How does a small helical protein hold on to a surface where greasy side chains lie among charges and exposed backbone? It has to cover the former while leaving the latter with partners, whether water or groups of its own. Our target is a bacterial BLUF domain-containing protein, and our binder is a 74-residue minibinder. Every structure and outcome here comes from computer prediction, with nothing measured at the bench.

Target sequence: MNPVTIIYASSAVTRMTDHQLADILRVSVKNNQRDNITGILVYKEGNFMQVLEGDEDMVGKTHAKILADPRHKGVITLIRKPIKNRVFNTWAMGFKNADKLSIDEKKHCSDFLDRPLTDDKYVKDPSIAIRLLLTFNNSIR

Starting binder: GKLTPEQQQFVDLVDDIFEAAFKQIKKNRNDPEKVRILAAALRMLVGDLPYPPAIRKEILKKREETRAKYLGNE

Backbone model:
Amino acid sequence: MNPVTIIYASSAVTRMTDHQLADILRVSVKNNQRDNITGILVYKEGNFMQVLEGDEDMVGKTHAKILADPRHKGVITLIRKPIKNRVFNTWAMGFKNADKLSIDEKKHCSDFLDRPLTDDKYVKDPSIAIRLLLTFNNSIR
Amino acid sequence: GKLTPEQQQFVDLVDDIFEAAFKQIKKNRNDPEKVRILAAALRMLVGDLPYPPAIRKEILKKREETRAKYLGNE
């Protein structure tokens, strides 16, 4: 059975602190690992963009919880479709705070970001998610 | 240069996001908050990705082609 991807954009209700982002990430990584969901969450200047990949039923349930989450508003689903292969296959949830990247967020991501995306061809790839995770991996060494 | 299958899959995803975002900007053109959210998503996708110059140029060209497809007559 092919995985499904859901991609959405939204606005944080208030600007997020580093602690709030770390809490979101910690819970997301735990839940996504349990549910075999992979993806990435990008935050910049009060805006979110997130990619979710996984079983249709599990991703759909997670997306519904996200739609109901009071920490953001204006959720716009950009993509919901089957995919042939996952893009973020080894990551329960990658994360990028384009404003900055806190030590606590690195800590919460490290168990999932220790996976090997260190191949030089991926380092030169034009992917924010790949660059962010390689930066985390290198800074943790 | 030639993209790996993984790079091509990611570029295809970026193209799909452009299509969805501009289509929704057209649909929601009278909703400034939705347009702002969609514009921010487009900026995160293009402005924050550290692409090699040739790939960035291709991505920006595709963004403009897709913008013109949905918004070029407005």

Residues belong to the binder unless marked as the target's.

Problem: Round 1 combines Q9K, I17D and Y51L. In helix 1, Q9 hydrogen-bonds to the backbone of target N85 and touches target V87, while I17 rests on target I7. Loop residue Y51 has no steady partner. Is the target predicted to be held more firmly?

Solution: No, far less firmly, and no reliable pose emerges. A charge against isoleucine is a plausible culprit, though the three changes cannot be separated.

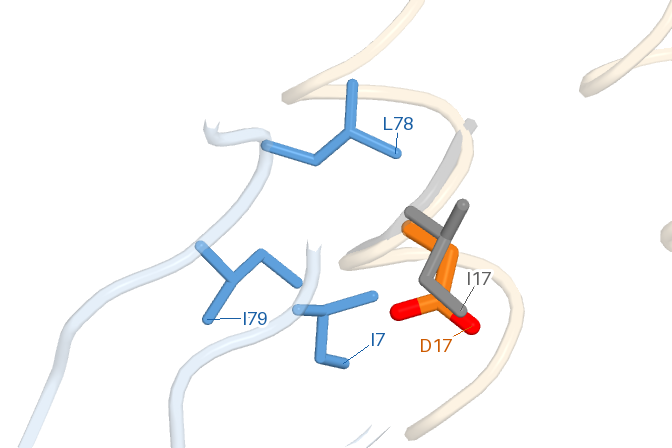
I17D overlaid on the earlier pose near target I7, L78 and I79, with the old side chain gray, the new orange and target residues blue. The close-ups each come from a single predicted structure, whose polar contacts are dashed; the text counts only contacts that most of the models share.

Problem: A20, in helix 1, lies against target L78. Suppose A20L were present. Would we expect a poorer binder?

Solution: Yes, a much poorer one, with no trustworthy pose. Leucine suits a greasy neighbor chemically, so the likely trouble is lack of room.

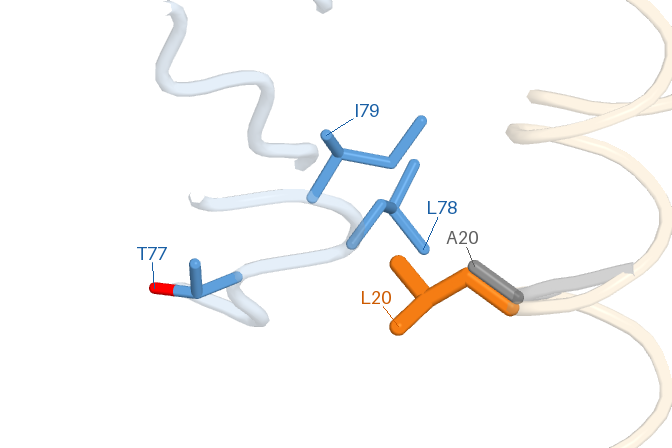
A20L overlaid on the earlier pose beside target T77, L78 and I79.

Problem: F10 in helix 1 grazes target V87, and loop residue P50 has no regular contact. Is the F10Y, P50L variant a weaker or stronger predicted partner?

Solution: Apparently neither. In a different pose, Y10 meets target V87 and F88, and L50 meets target I40 and V42. These added contacts bring no net gain, and we keep the starting design.

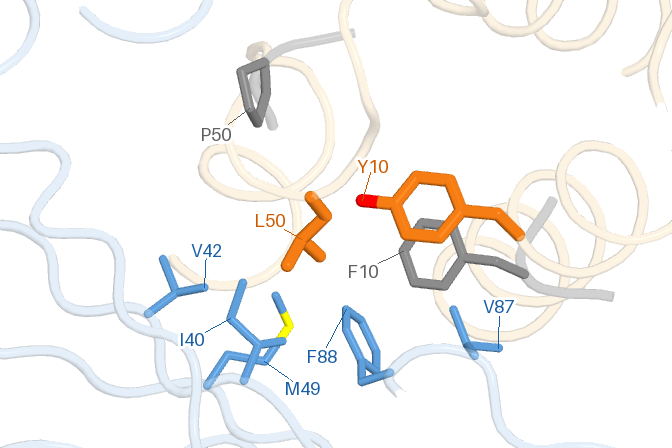
F10Y and P50L with target I40, V42, M49, V87 and F88.

Problem: L13 in helix 1 touches target I7. In helix 2, L38 touches target I76 and D48 forms a salt bridge with target K44. Do L13G, L38M and D48G strengthen or weaken the modelled complex?

Solution: They weaken it greatly, leaving the pose uncertain. The glycines remove packing and a charge pair, and may also loosen their helices.

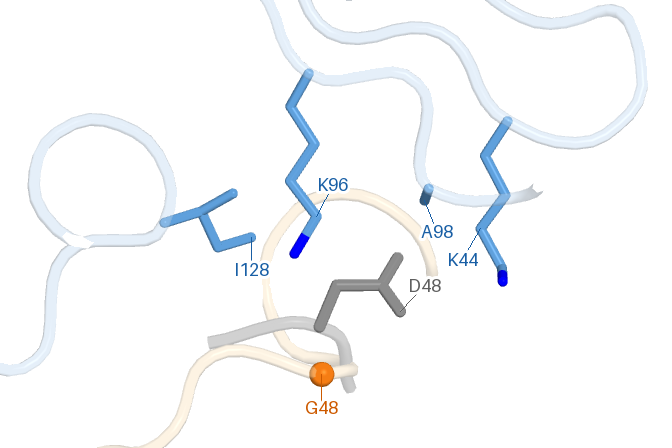
D48G overlaid on the earlier pose near target K44, K96, A98 and I128.

Problem: True or false: Y51V, at a loop position without a steady partner, changes predicted binding very little.

Solution: True. The pose shifts and V51 only brushes target I140, suggesting a peripheral position. The substitution is not kept.

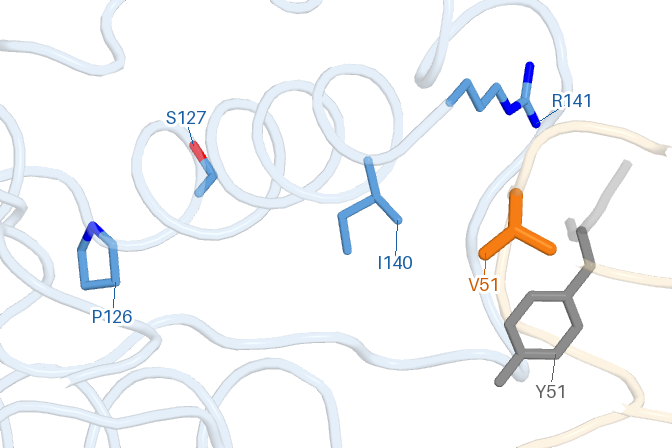
Y51V with target P126, S127, I140 and R141.

Problem: In helix 2, R36 hydrogen-bonds to target S11 and N47, I37 nestles among target A9, S10, S11, G74 and I76, and D48 pairs with target K44. Could R36S, I37F and D48S give a tighter predicted hold?

Solution: No, a far looser one, without a dependable pose. The serines probably cannot reach the old partners, and phenylalanine may overfill the isoleucine's niche.

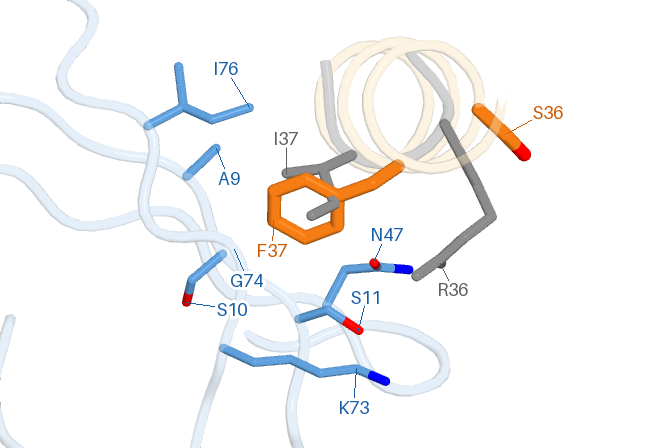
I37F and R36S overlaid on the earlier pose near target S11, N47, G74 and I76.

Problem: E33 in helix 2 skims target K73, and L60 in helix 3 has no stable contact. Do you expect E33Y with L60I to hold the target more firmly?

Solution: Yes, more firmly in the prediction, and this becomes the best design so far. Y33 lies on target K73 and G74, while I60 still lacks a partner. As the pose shifts, Q9 gains a hydrogen bond to the backbone of target R86, and P50 reaches target L117. The benefit may lie in this resettling.

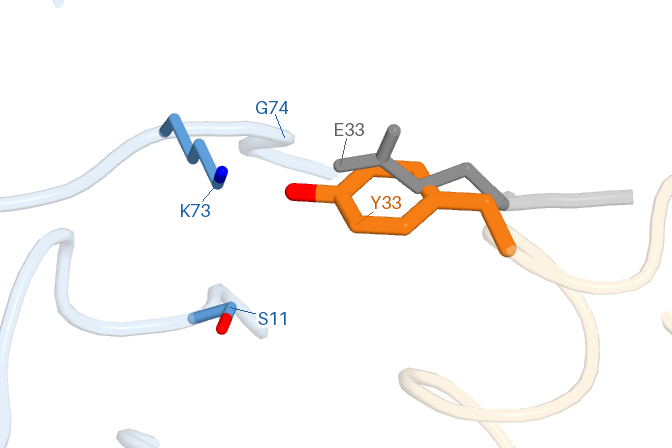
E33Y with target S11, K73 and G74.

Problem: In helix 2, A40 touches target N47 and A41 grazes target A9 and M49; loop residue P52 has no steady contact. Would A40R, A41G and P52F make a poorer predicted binder?

Solution: Yes, a poorer one. The pose shifts, R40 still meets target N47, G41 barely reaches target M49, and F52 finds no partner. The added bulk gains no new contact, and glycine may destabilize the helix.

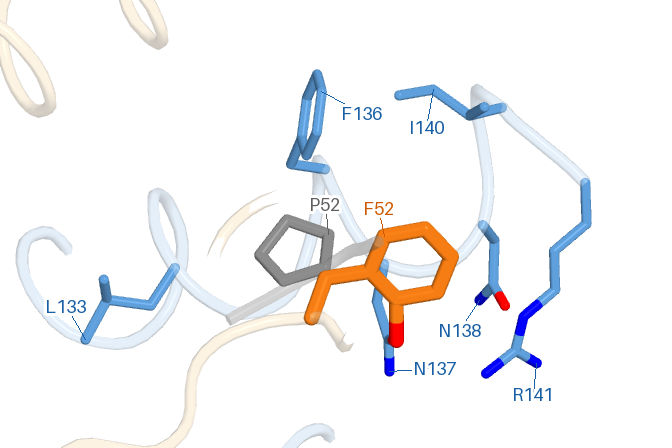
P52F with target L133, F136, N137, N138, I140 and R141.

Problem: E6 in helix 1 brushes target S139, A20 rests on target L78, and D48 pairs with target K44. Is the E6Y, A20I, D48L variant a weaker or stronger partner in the model?

Solution: Much weaker, it appears. Y6 skims target R131 and L132, I20 meets target L78 and I79, and L48 trades the salt bridge for target F112. The binder shifts, and Q9, L13 and Y33 each lose a contact. The new greasy contacts probably cannot repay those losses.

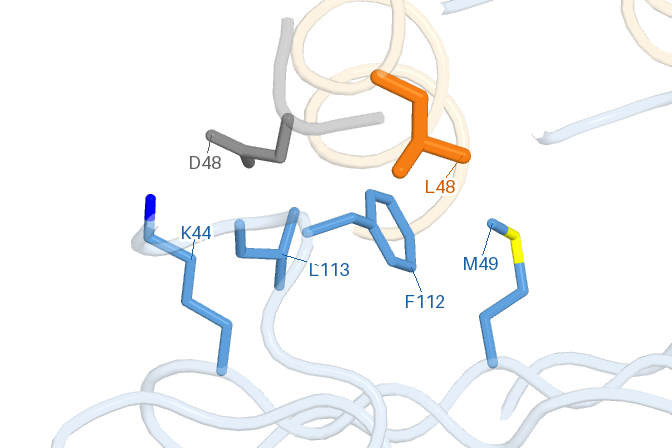
D48L with target K44, M49, F112 and L113.

Problem: A41 lies just within reach of target A9 and M49. Does A41N alone strengthen or weaken the predicted complex?

Solution: It weakens it sharply. N41 presses on target A9 and the pose moves. A polar amide in this close, nonpolar spot likely sheds water without gaining hydrogen bonds.

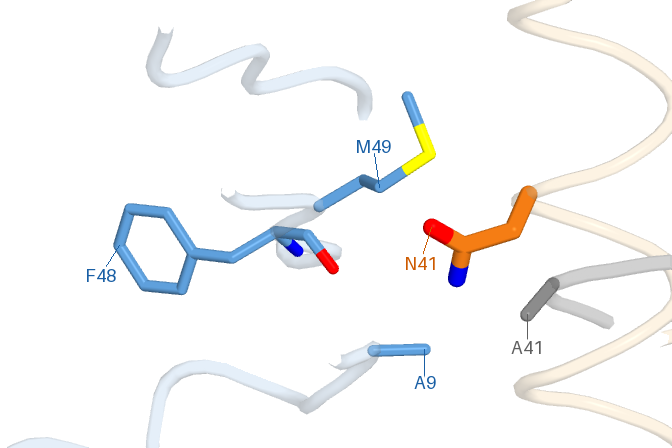
A41N with target A9, F48 and M49.

Problem: R63 in helix 3 has no lasting contact with the target. True or false: R63Y changes computed binding very little.

Solution: False; predicted binding improves, and Y63 is carried forward. It hydrogen-bonds to the backbone of target L133, and the pose shifts, although Y33 leaves target G74 and P50 leaves target L117. A rigid ring tipped with a hydroxyl may anchor helix 3 better than flexible arginine.

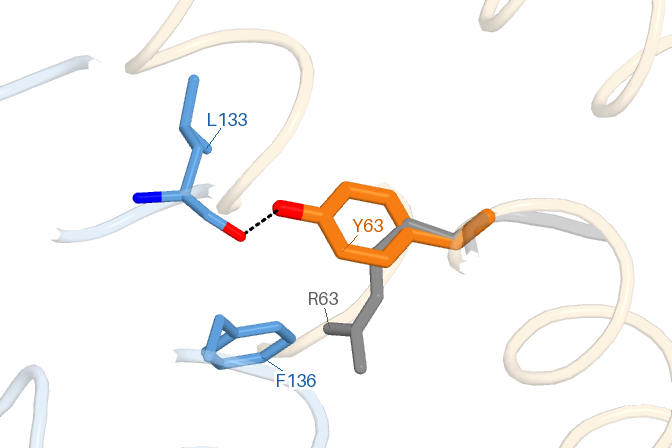
R63Y with target L133 and F136.

Problem: Y33 now touches target V123, and P50 has no steady partner. R67 in helix 3 hydrogen-bonds to the backbone of target L133 and lies on target L134. Could Y33S, P50N and R67W tighten the modelled hold?

Solution: No, the hold stays similar, and none is kept. S33 loses contact, N50 grazes target D111 and F112, and W67 covers target L133 and L134. Elsewhere, R43 reaches target F136 and Y63 reaches target N137. Extra packing may offset the lost hydrogen bond.

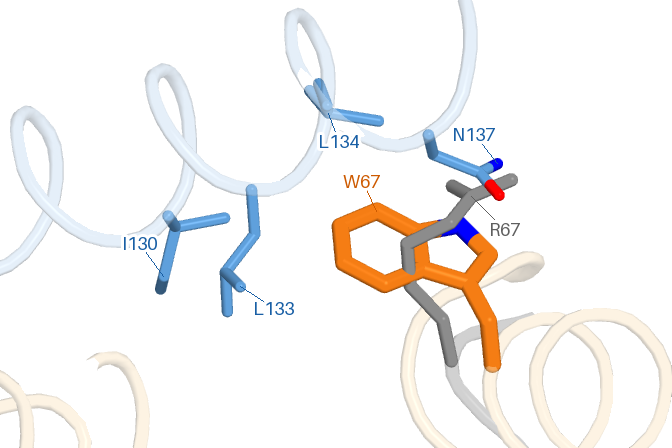
R67W with target I130, L133, L134 and N137.

Problem: F10 now sits against target V87 and F88, and L71 in helix 3 against target L134. Do F10G and L71M leave the target more firmly bound in the prediction?

Solution: No, less firmly. The pose shifts and neither new residue keeps a steady contact, so lost hydrophobic packing is the likely cost.

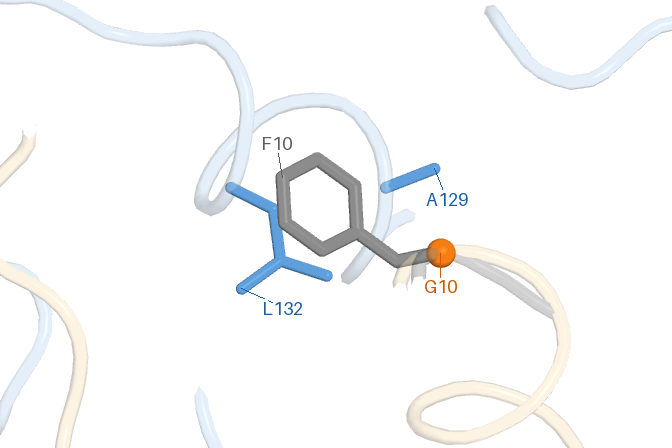
F10G with target A129 and L132.

Problem: Y33 touches target V123. R43 in helix 2 touches target L113 but sits near the like charge of target K44, and A68 in helix 3 has no regular partner. Suppose Y33E, R43K and A68E were present. Would we expect a poorer binder?

Solution: No, a better one, and all three are kept. K43 lies along target F112, L113 and L117 and hydrogen-bonds to the backbone of target R115. E33 only brushes target K73 and G74, and E68 remains unpartnered. Lysine's fit, perhaps with less repulsion, is an attractive explanation, but it is not tested alone.

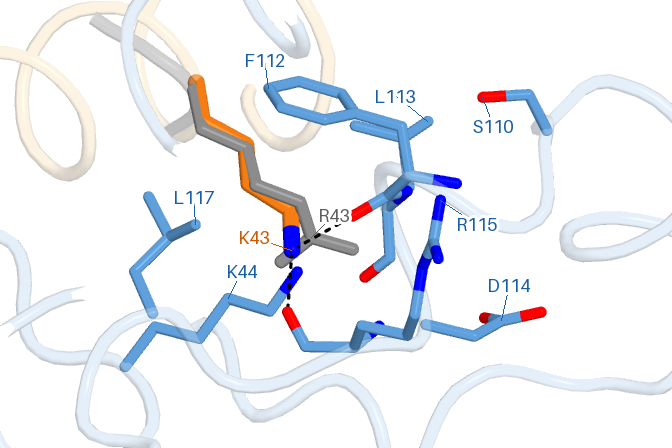
R43K with target K44, F112, L113, R115 and L117.

Problem: I37 fills its niche by target A9 and I76, L38 also touches target I76, and R67 hydrogen-bonds to the backbone of target L133 and L134. Is the I37E, L38I, R67A variant a weaker or stronger predicted partner?

Solution: Far weaker, it appears, with no convincing pose. Burying glutamate and removing arginine's hydrogen bonds could both contribute.

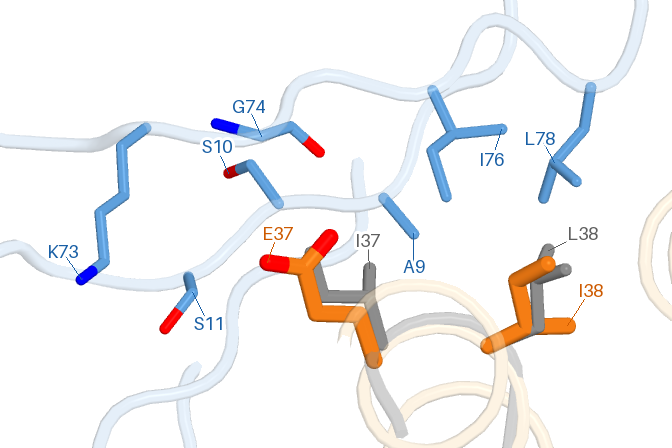
I37E and L38I overlaid on the earlier pose near target A9, S10, S11, G74 and I76.

Problem: I17 rests on target I7, and I60 now rests on target I140. Do I17E and I60K strengthen or weaken the computed complex?

Solution: They weaken it severely, and the binder finds no assured placement. Each puts a charge against isoleucine, which probably costs hydration and offers nothing in return.

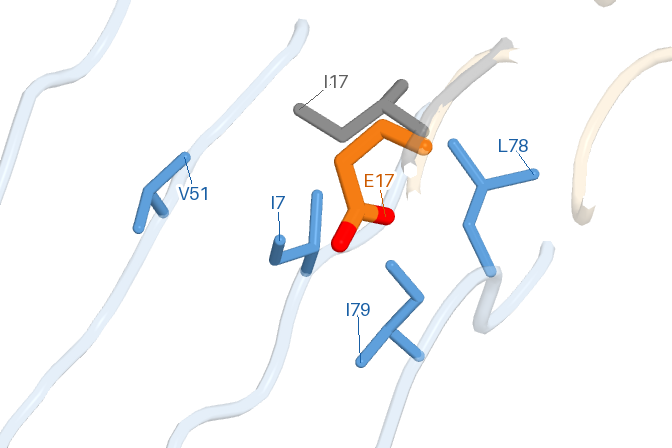
I17E overlaid on the earlier pose near target I7, V51, L78 and I79.

Problem: A20 still lies against target L78. True or false: A20Y changes predicted binding very little.

Solution: False; predicted binding deteriorates. Y20 keeps target L78, but the pose shifts. Q9 leaves target R86 and V87 for I83, and L13 leaves target V87 for I79 and K81. Bulk here seems to displace helix 1, though size alone does not explain why leucine's setback was larger.

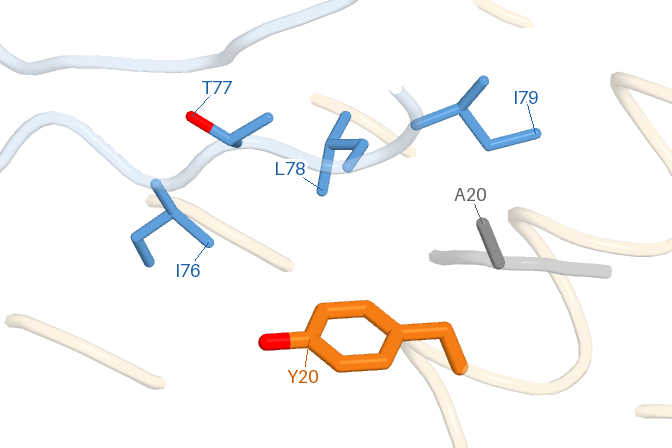
A20Y with target I76, T77, L78 and I79.

Problem: In helix 2, K34 lies on target I76 and G47 skims target F136. Could K34I and G47I give a tighter predicted hold?

Solution: No, the hold stays similar, so neither is kept. I34 retains target I76, I47 meets target L113, F136 and I140, and L38 gains target L78. The contacts do not explain why nothing improves.

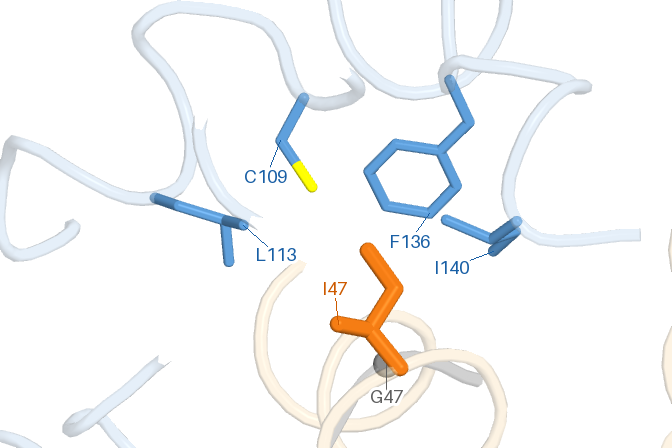
G47I with target C109, L113, F136 and I140.

The best design overall comes from round 14. It carries R43K, L60I, R63Y and A68E, with position 33 back at glutamate. Its modelled interface is confident, and it is predicted to bind far better than the starting design.

Final binder: GKLTPEQQQFVDLVDDIFEAAFKQIKKNRNDPEKVRILAAALKMLVGDLPYPPAIRKEIIKKYEETREKYLGNE

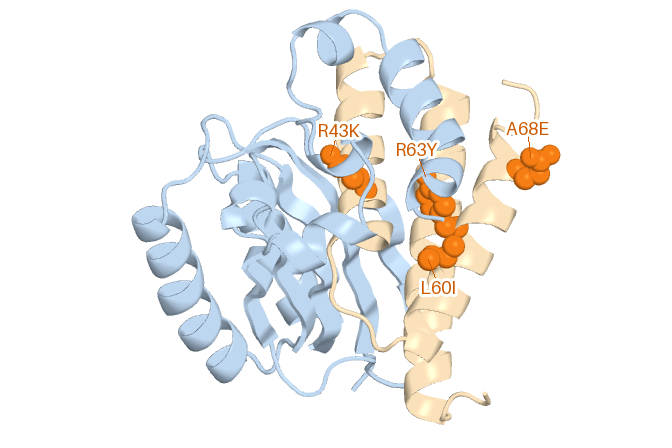
The final complex, with the target pale blue, the binder pale orange and side chains that differ from the start as orange spheres.

What, then, does this target want? The predictions favor nonpolar side chains against its strands: I17 on target I7, and I37 and L38 around target I76, with F10 and L13 covering the loop residues V87 and F88 of the target. They favor alanine at the close approaches, positions 20 and 41. Along the target's helix from L133 to I140, they favor Y63, the clearest single gain, accompanied by I60, R67 and L71.

The favored design also gives its polar groups partners: Q9 and K43 with target backbone, R36 with target S11, and the acids D16 and D48 with target K81 and K44. Many of these roles are inferred from contacts or combined substitutions. The predictions argue against bulk at 20, a polar amide at 41 and, less directly, charges at 17, 37 or 60 and the loss of D48. Additional greasy contacts alone do not reliably improve predicted binding.